Substitutions in a minibinder against a DUF3081 family protein

The target was a DUF3081 family protein from Neptunomonas, or possibly one domain of it, with this sequence: MDHKLDIQTALQAFFKITQHGEKIGDDYVLDGIRANSSIDGYTVTLKDNNVEVSIFFHNKYSVETSSRGHFNQFLDTLSLINKKDYE

Its site combined a helical face with neighbouring strands and loops. The starting design was a 67-residue minibinder: GEEEEEEEFLPQFDPEGRLTLSPRPGASAEERAAYMMALFAARDSSRNPRIRAAANREARRFWRSLQ

Modelled complex:
Amino acid sequence: MDHKLDIQTALQAFFKITQHGEKIGDDYVLDGIRANSSIDGYTVTLKDNNVEVSIFFHNKYSVETSSRGHFNQFLDTLSLINKKDYE
Amino acid sequence: GEEEEEEEFLPQFDPEGRLTLSPRPGASAEERAAYMMALFAARDSSRNPRIRAAANREARRFWRSLQ
Repeated sequence: MDHKLDIQTALQAFFKITQHGEKIGDDYVLDGIRANSSIDGYTVTLKDNNVEVSIFFHNKYSVETSSRGHFNQFLDTLSLINKKDYE
Repeated sequence: GEEEEEEEFLPQFDPEGRLTLSPRPGASAEERAAYMMALFAARDSSRNPRIRAAANREARRFWRSLQ
């Protein structure tokens, strides 16, 4: 399924989750979002129970989602994370 | 050989952990995303702790500068 993602927004959320989230195994977790990166660091992944987003080098990404509603809620959560002041 | 663009938008660090290359003003969205992803890789995978710390600081600074 094709779903639009603002990569800059997602990367900012990834940064905040890895700064302020709890490390659980290889993942960082904040506000129900899990973040991790590939061994080489050039693929980053954000996911919850229903949605998985992977971001690749050169401004490319993929979205796996069970529904458009779940994806919209996922994006809302990323936006809330980006609005919080953790610094 | 193959022609490749120079990686002028990727972070480079000296052995002391100082940032010696960062994106030019007006870098494209693709260049900015690549820079951030490379900073994450340096933060998470560099064997030099000064580089890991510097990459983390630069990621925060860079993102805030785009707001």

Every structure and binding effect described here was computed, not measured.

On the binder's first helix, Met37 lay against target Leu11, Tyr42, Val44, Ile55, Phe56 and Phe57, and Phe40 against target Leu11, Phe14 and Phe15. Its second helix covered target Gln8, Gln12, Phe15 and Gln19. Each candidate was built on and compared with the baseline, the best design so far, and only improvements were carried forward.

Together, L10W, A33M, F40V and R64N greatly decreased predicted affinity. The candidate could not be placed reliably on the target. Valine may have been too small to replace binder Phe40 against target Leu11, Phe14 and Phe15, but the other substitutions could share the blame.

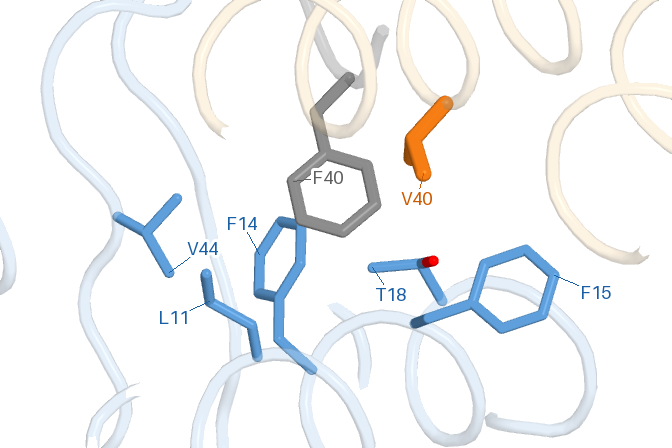
F40V is shown with target Leu11, Phe14 and Phe15, with the old side chain gray, the new one orange and target residues blue. These views use one predicted model apiece and draw its polar contacts as dashes; the text follows the consensus of the predictions, so the two can differ.

For this binder, A59G was predicted to be roughly binding-neutral. Binder Ala59 had rested on target Phe15, whereas the glycine only grazed target Phe57 in a different binding arrangement. Alanine was retained.

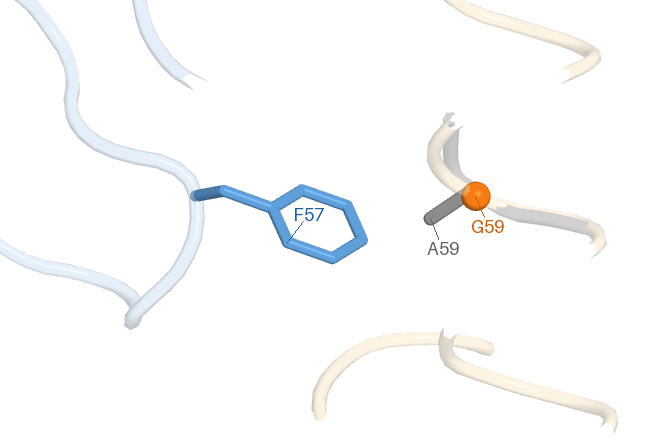
A59G is shown with target Phe57, the old binder laid onto the new pose.

With E30D and R64E, the computed verdict was essentially no change. Binder Asp30 stayed against target Asn59 and added a hydrogen bond to it, while position 64 had no lasting contact either way. An extra hydrogen bond may gain little when water competes for the same groups.

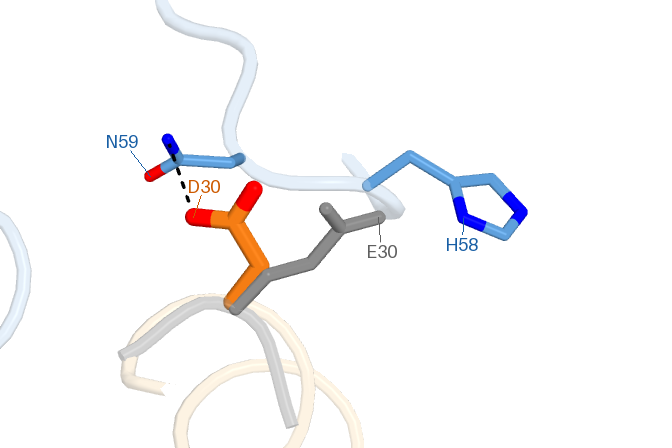
E30D is shown with target His58 and Asn59.

The N56F and R60Y pair sharply lowered predicted affinity, leaving no dependable model of the complex. Binder Asn56 had hydrogen-bonded to target Gln19, which a phenylalanine side chain cannot do, and binder Arg60 had leaned on target Phe15. Either new ring might have disrupted this patch.

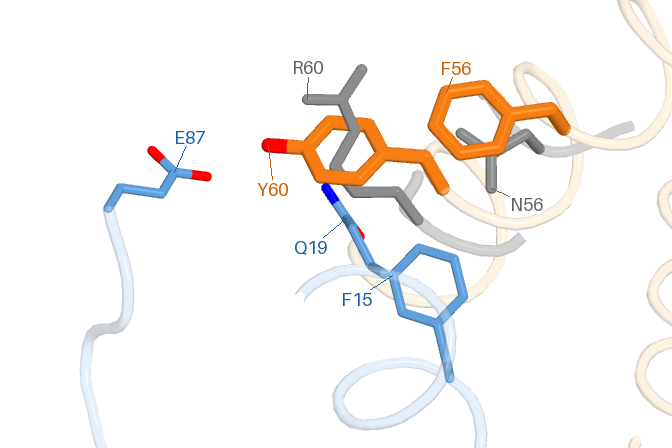
R60Y and N56F are shown with target Phe15, Gln19 and Glu87.

F40A alone severely hindered modelled binding, and the binder's placement became uncertain. Alanine removed the ring that had covered target Leu11, Phe14 and Phe15, suggesting that this hydrophobic patch needed a large side chain to fill it.

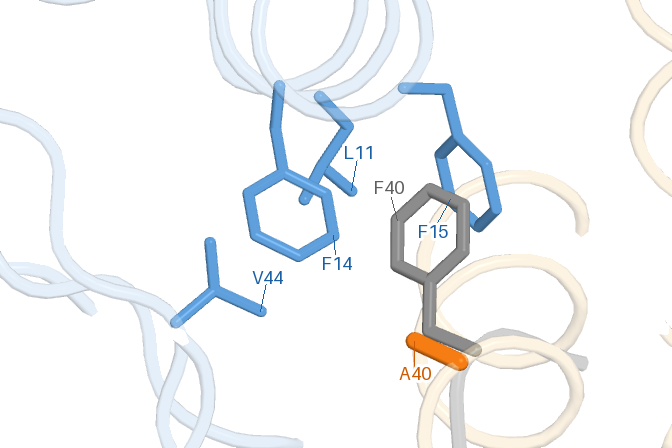
F40A is shown with target Leu11, Phe14, Phe15 and Val44.

When A33L was introduced, the predicted verdict was impairment. Binder Ala33 had only brushed target Ile7, Leu11 and Asn59. Leucine pressed against target Ile7, Gln8 and Leu11, while binder Arg32 lost its hydrogen bond to Gln8. These contacts did not clearly explain the decline, but more packing was evidently no guarantee of a gain.

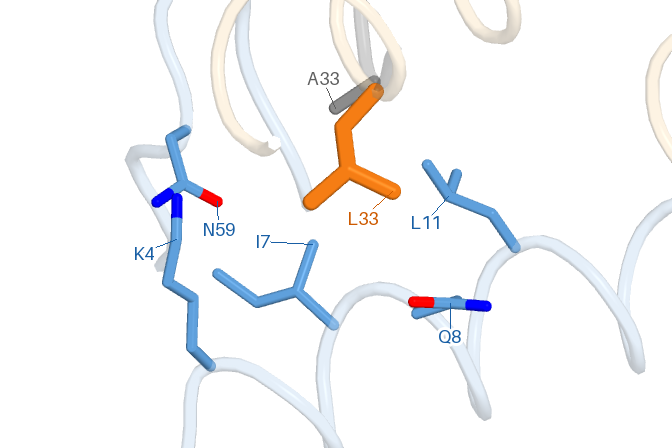
A33L is shown with target Ile7, Gln8, Leu11 and Asn59.

Combining E30L with M37L greatly reduced expected affinity, and no reliable complex emerged. Binder Glu30 had touched target Asn59, and binder Met37 had reached across the hydrophobic surface from target Leu11 to Phe57. Branched leucine may have fitted there less well than flexible methionine, though neither substitution was tested alone.

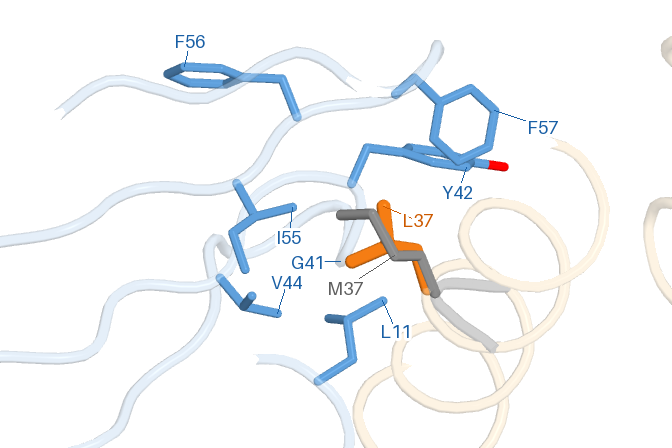
M37L is shown with target Leu11, Tyr42, Val44, Ile55, Phe56 and Phe57.

A29Y, A33R, A34V and R60N together strongly hindered predicted binding and left the new contacts undefined. Binder Ala33 had sat near target Leu11 and binder Ala34 against target Phe57, so larger residues might have crowded the interface. Shortening binder Arg60 could also have cost its contact with target Phe15.

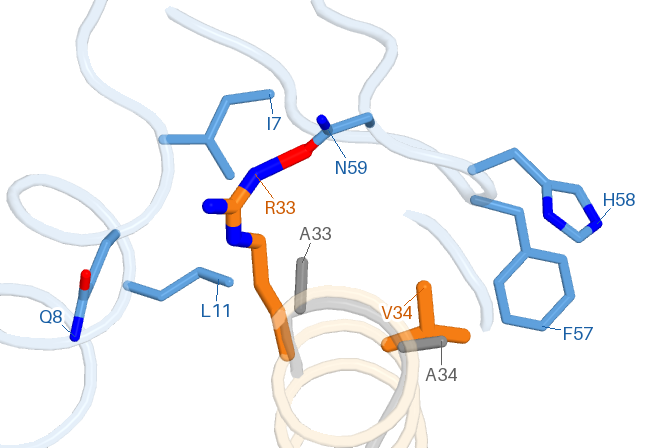
A33R and A34V are shown with target Ile7, Leu11, Phe57 and Asn59.

For E30I, A59M, R60H and L66I, the computed verdict was severe impairment, with no trustworthy placement. Binder Ala59 and Arg60 had both rested on target Phe15, so disturbed packing around that ring was one possible cause among several.

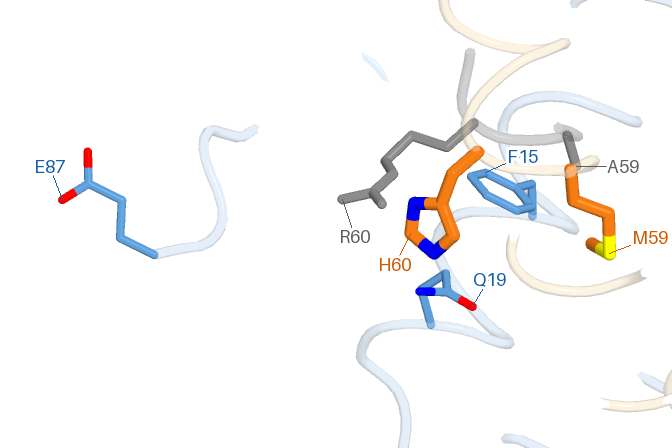
R60H and A59M are shown with target Phe15, Gln19 and Glu87.

Within the binder, A29I and A41G decreased predicted affinity and made the bound arrangement uncertain. Binder Ala29 had no lasting contact, whereas Ala41 had nestled against target Gly41 and Tyr42. Glycine may have both removed that packing and loosened the helix.

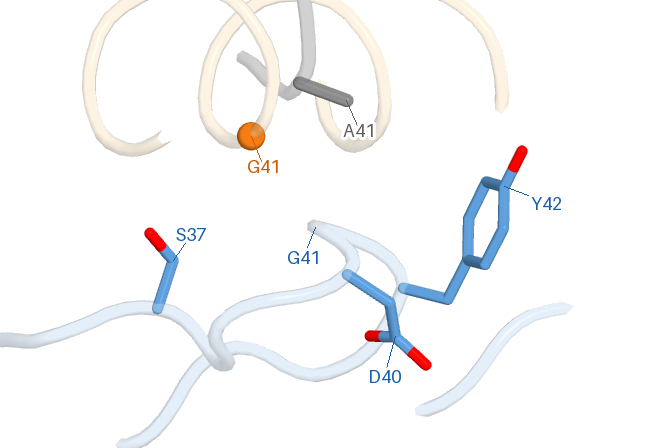
A41G is shown with target Ser37, Asp40, Gly41 and Tyr42.

L10W, F40Y, A41L and R60K together badly hindered modelled binding, and no convincing complex formed. All four original residues had touched the target, at sites including Phe57, Phe14, Tyr42 and Phe15. A buried hydroxyl at binder position 40 or extra bulk at 41 could have been responsible.

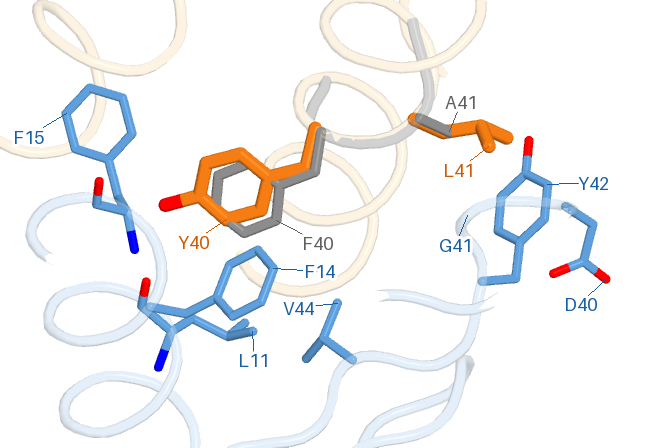
F40Y and A41L are laid onto the earlier design's pose, with target Leu11, Phe14, Phe15, Gly41 and Tyr42.

With M36F and W63Y, the predicted verdict was a large improvement, and this candidate became the baseline. Binder Met36 had scarcely reached target Leu11, but phenylalanine lay against both Leu11 and Phe15. At binder position 63, tryptophan had covered target Gln8 and Gln12, while tyrosine covered Gln12, Phe15 and Lys16. Enclosing target Phe15 with aromatic rings probably helped, even though binder Arg32 lost its hydrogen bond to target Gln8. Neither substitution could be credited separately.

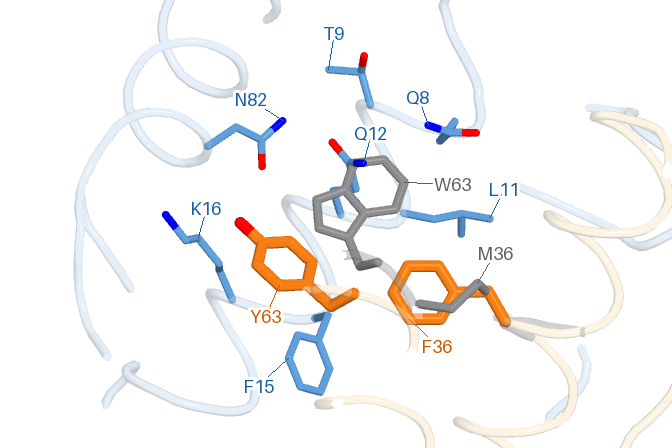
W63Y and M36F are shown with target Gln8, Leu11, Gln12, Phe15 and Lys16.

The A33N substitution increased predicted affinity and was carried forward. Where alanine had skimmed target Ile7 and Leu11, asparagine settled against both and hydrogen-bonded to target Asn59. Unlike the leucine tried on the earlier baseline, it offered a polar tip, which plausibly suited this border between hydrophobic and polar surface.

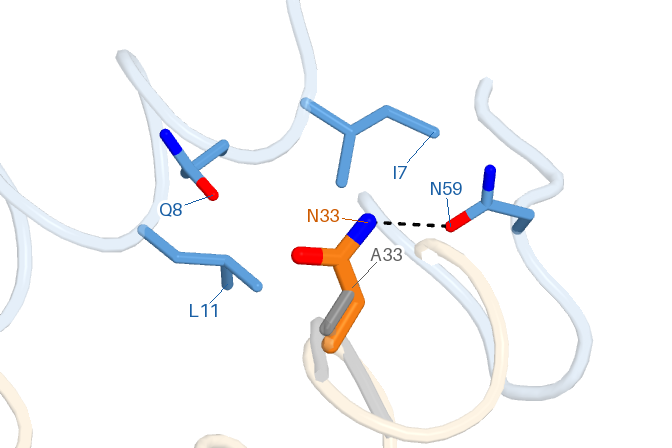
A33N is shown with target Ile7, Gln8, Leu11 and Asn59.

R32Q was about binding-neutral in the prediction, so the baseline stood. Arginine had made only slight contact with target Gln8, and glutamine hydrogen-bonded to it. Binder Arg60 also gained a salt bridge with target Glu87, and binder Tyr63 a hydrogen bond to the backbone of target Asn82. These polar additions brought no clear benefit.

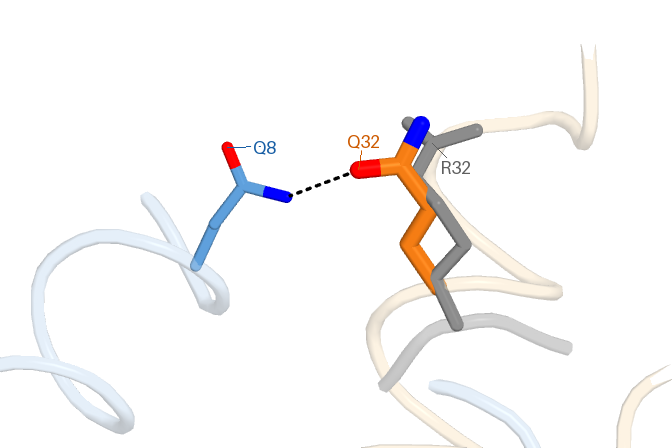
R32Q is shown with target Gln8.

When F9Y, A34D, S45A and N56Q were introduced, the computed verdict was improvement, and all four entered the baseline. Binder Asp34 kept alanine's contact with target Phe57 and added hydrogen bonds to the side chain and backbone of target His58, a plausible but unproven source of the gain. Binder Gln56 preserved the bond to target Gln19, positions 9 and 45 stayed peripheral, and binder Leu10 came away from target Phe57.

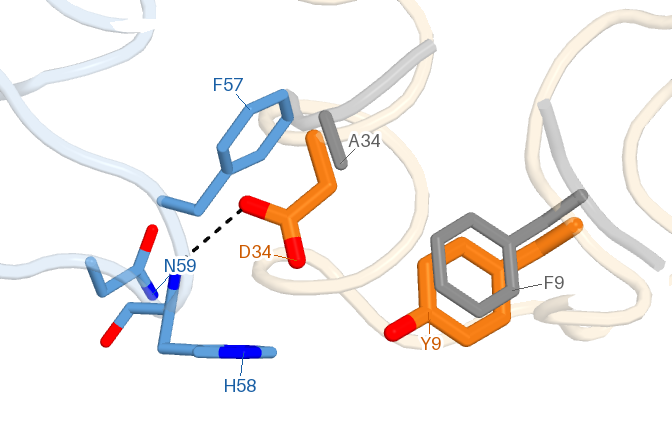
A34D and F9Y are shown with target Phe57, His58 and Asn59.

Together, F36Y and A59I greatly decreased expected affinity. Binder Phe36 had contacted target Leu11, Gln12 and Phe15, but tyrosine kept only Leu11. Binder Ile59 remained on target Phe15, while other contacts shifted, including the loss of binder Phe40's contact with target Leu11. The added hydroxyl or the bulkier isoleucine may have unsettled a closely fitted cluster.

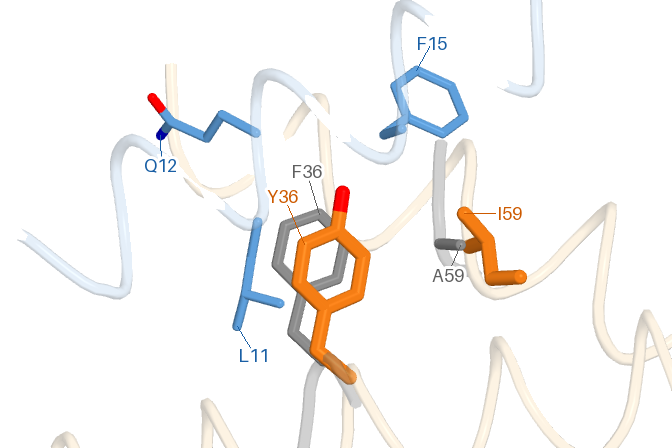
F36Y and A59I are shown with target Leu11, Gln12 and Phe15.

E3G, P23L, R32Q and A45K together helped predicted binding and were kept. Binder Ala45 had hardly reached target Ile39, whereas lysine lay along target Ile39 and Gly41 and hydrogen-bonded to the backbone of Ser38. Binder Gln32 bonded to target Gln8, and binder Asn33 and Ala41 gained contacts with target Gln8 and Tyr42, respectively. Since binder positions 3 and 23 made no lasting contact and R32Q had earlier been neutral, lysine was the likeliest contributor, though it was never tested alone.

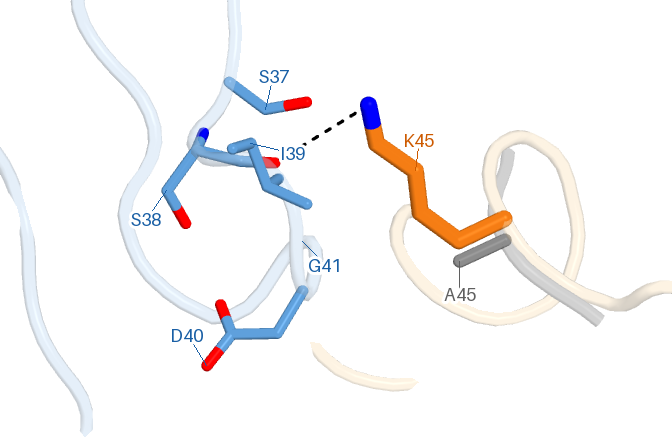
A45K is shown with target Ser38, Ile39 and Gly41.

That candidate was the best overall and was predicted to bind far better than the start. It carried E3G, F9Y, P23L, R32Q, A33N, A34D, M36F, S45K, N56Q and W63Y, giving this sequence: GEGEEEEEYLPQFDPEGRLTLSLRPGASAEEQNDYFMALFAARDKSRNPRIRAAAQREARRFYRSLQ

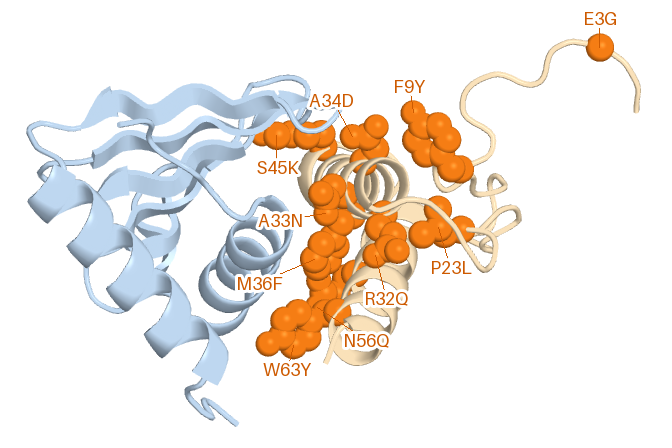
The final complex is shown with the target pale blue, the binder pale orange and side chains that differ from the start as orange spheres.

Against this target, the predictions favored a hydrophobic core of binder Phe36, Met37 and Phe40 over target Leu11, Phe14, Phe15 and the adjacent strands, with Phe40 the most directly supported. On the binder's second helix, aromatic Tyr63, small Ala59 and long Arg60 completed the enclosure of target Phe15, while a small alanine at binder position 41 suited target Gly41 and Tyr42.

Around that core, the predictions favored polar binder side chains, most of which also packed: Asn33 toward target Asn59, Asp34 toward His58, Lys45 toward the Ser38 loop, and an amide at binder position 56 toward target Gln19. They disfavored shrinking binder Phe40 and placing leucine at 33. Less certainly, because the substitutions came in groups, they disfavored tyrosine at binder position 36 or 40, leucine at 37, bulk at 59, and replacing Ala41 or Arg60. Extra hydrogen bonds at the rim were not enough in themselves to raise predicted affinity.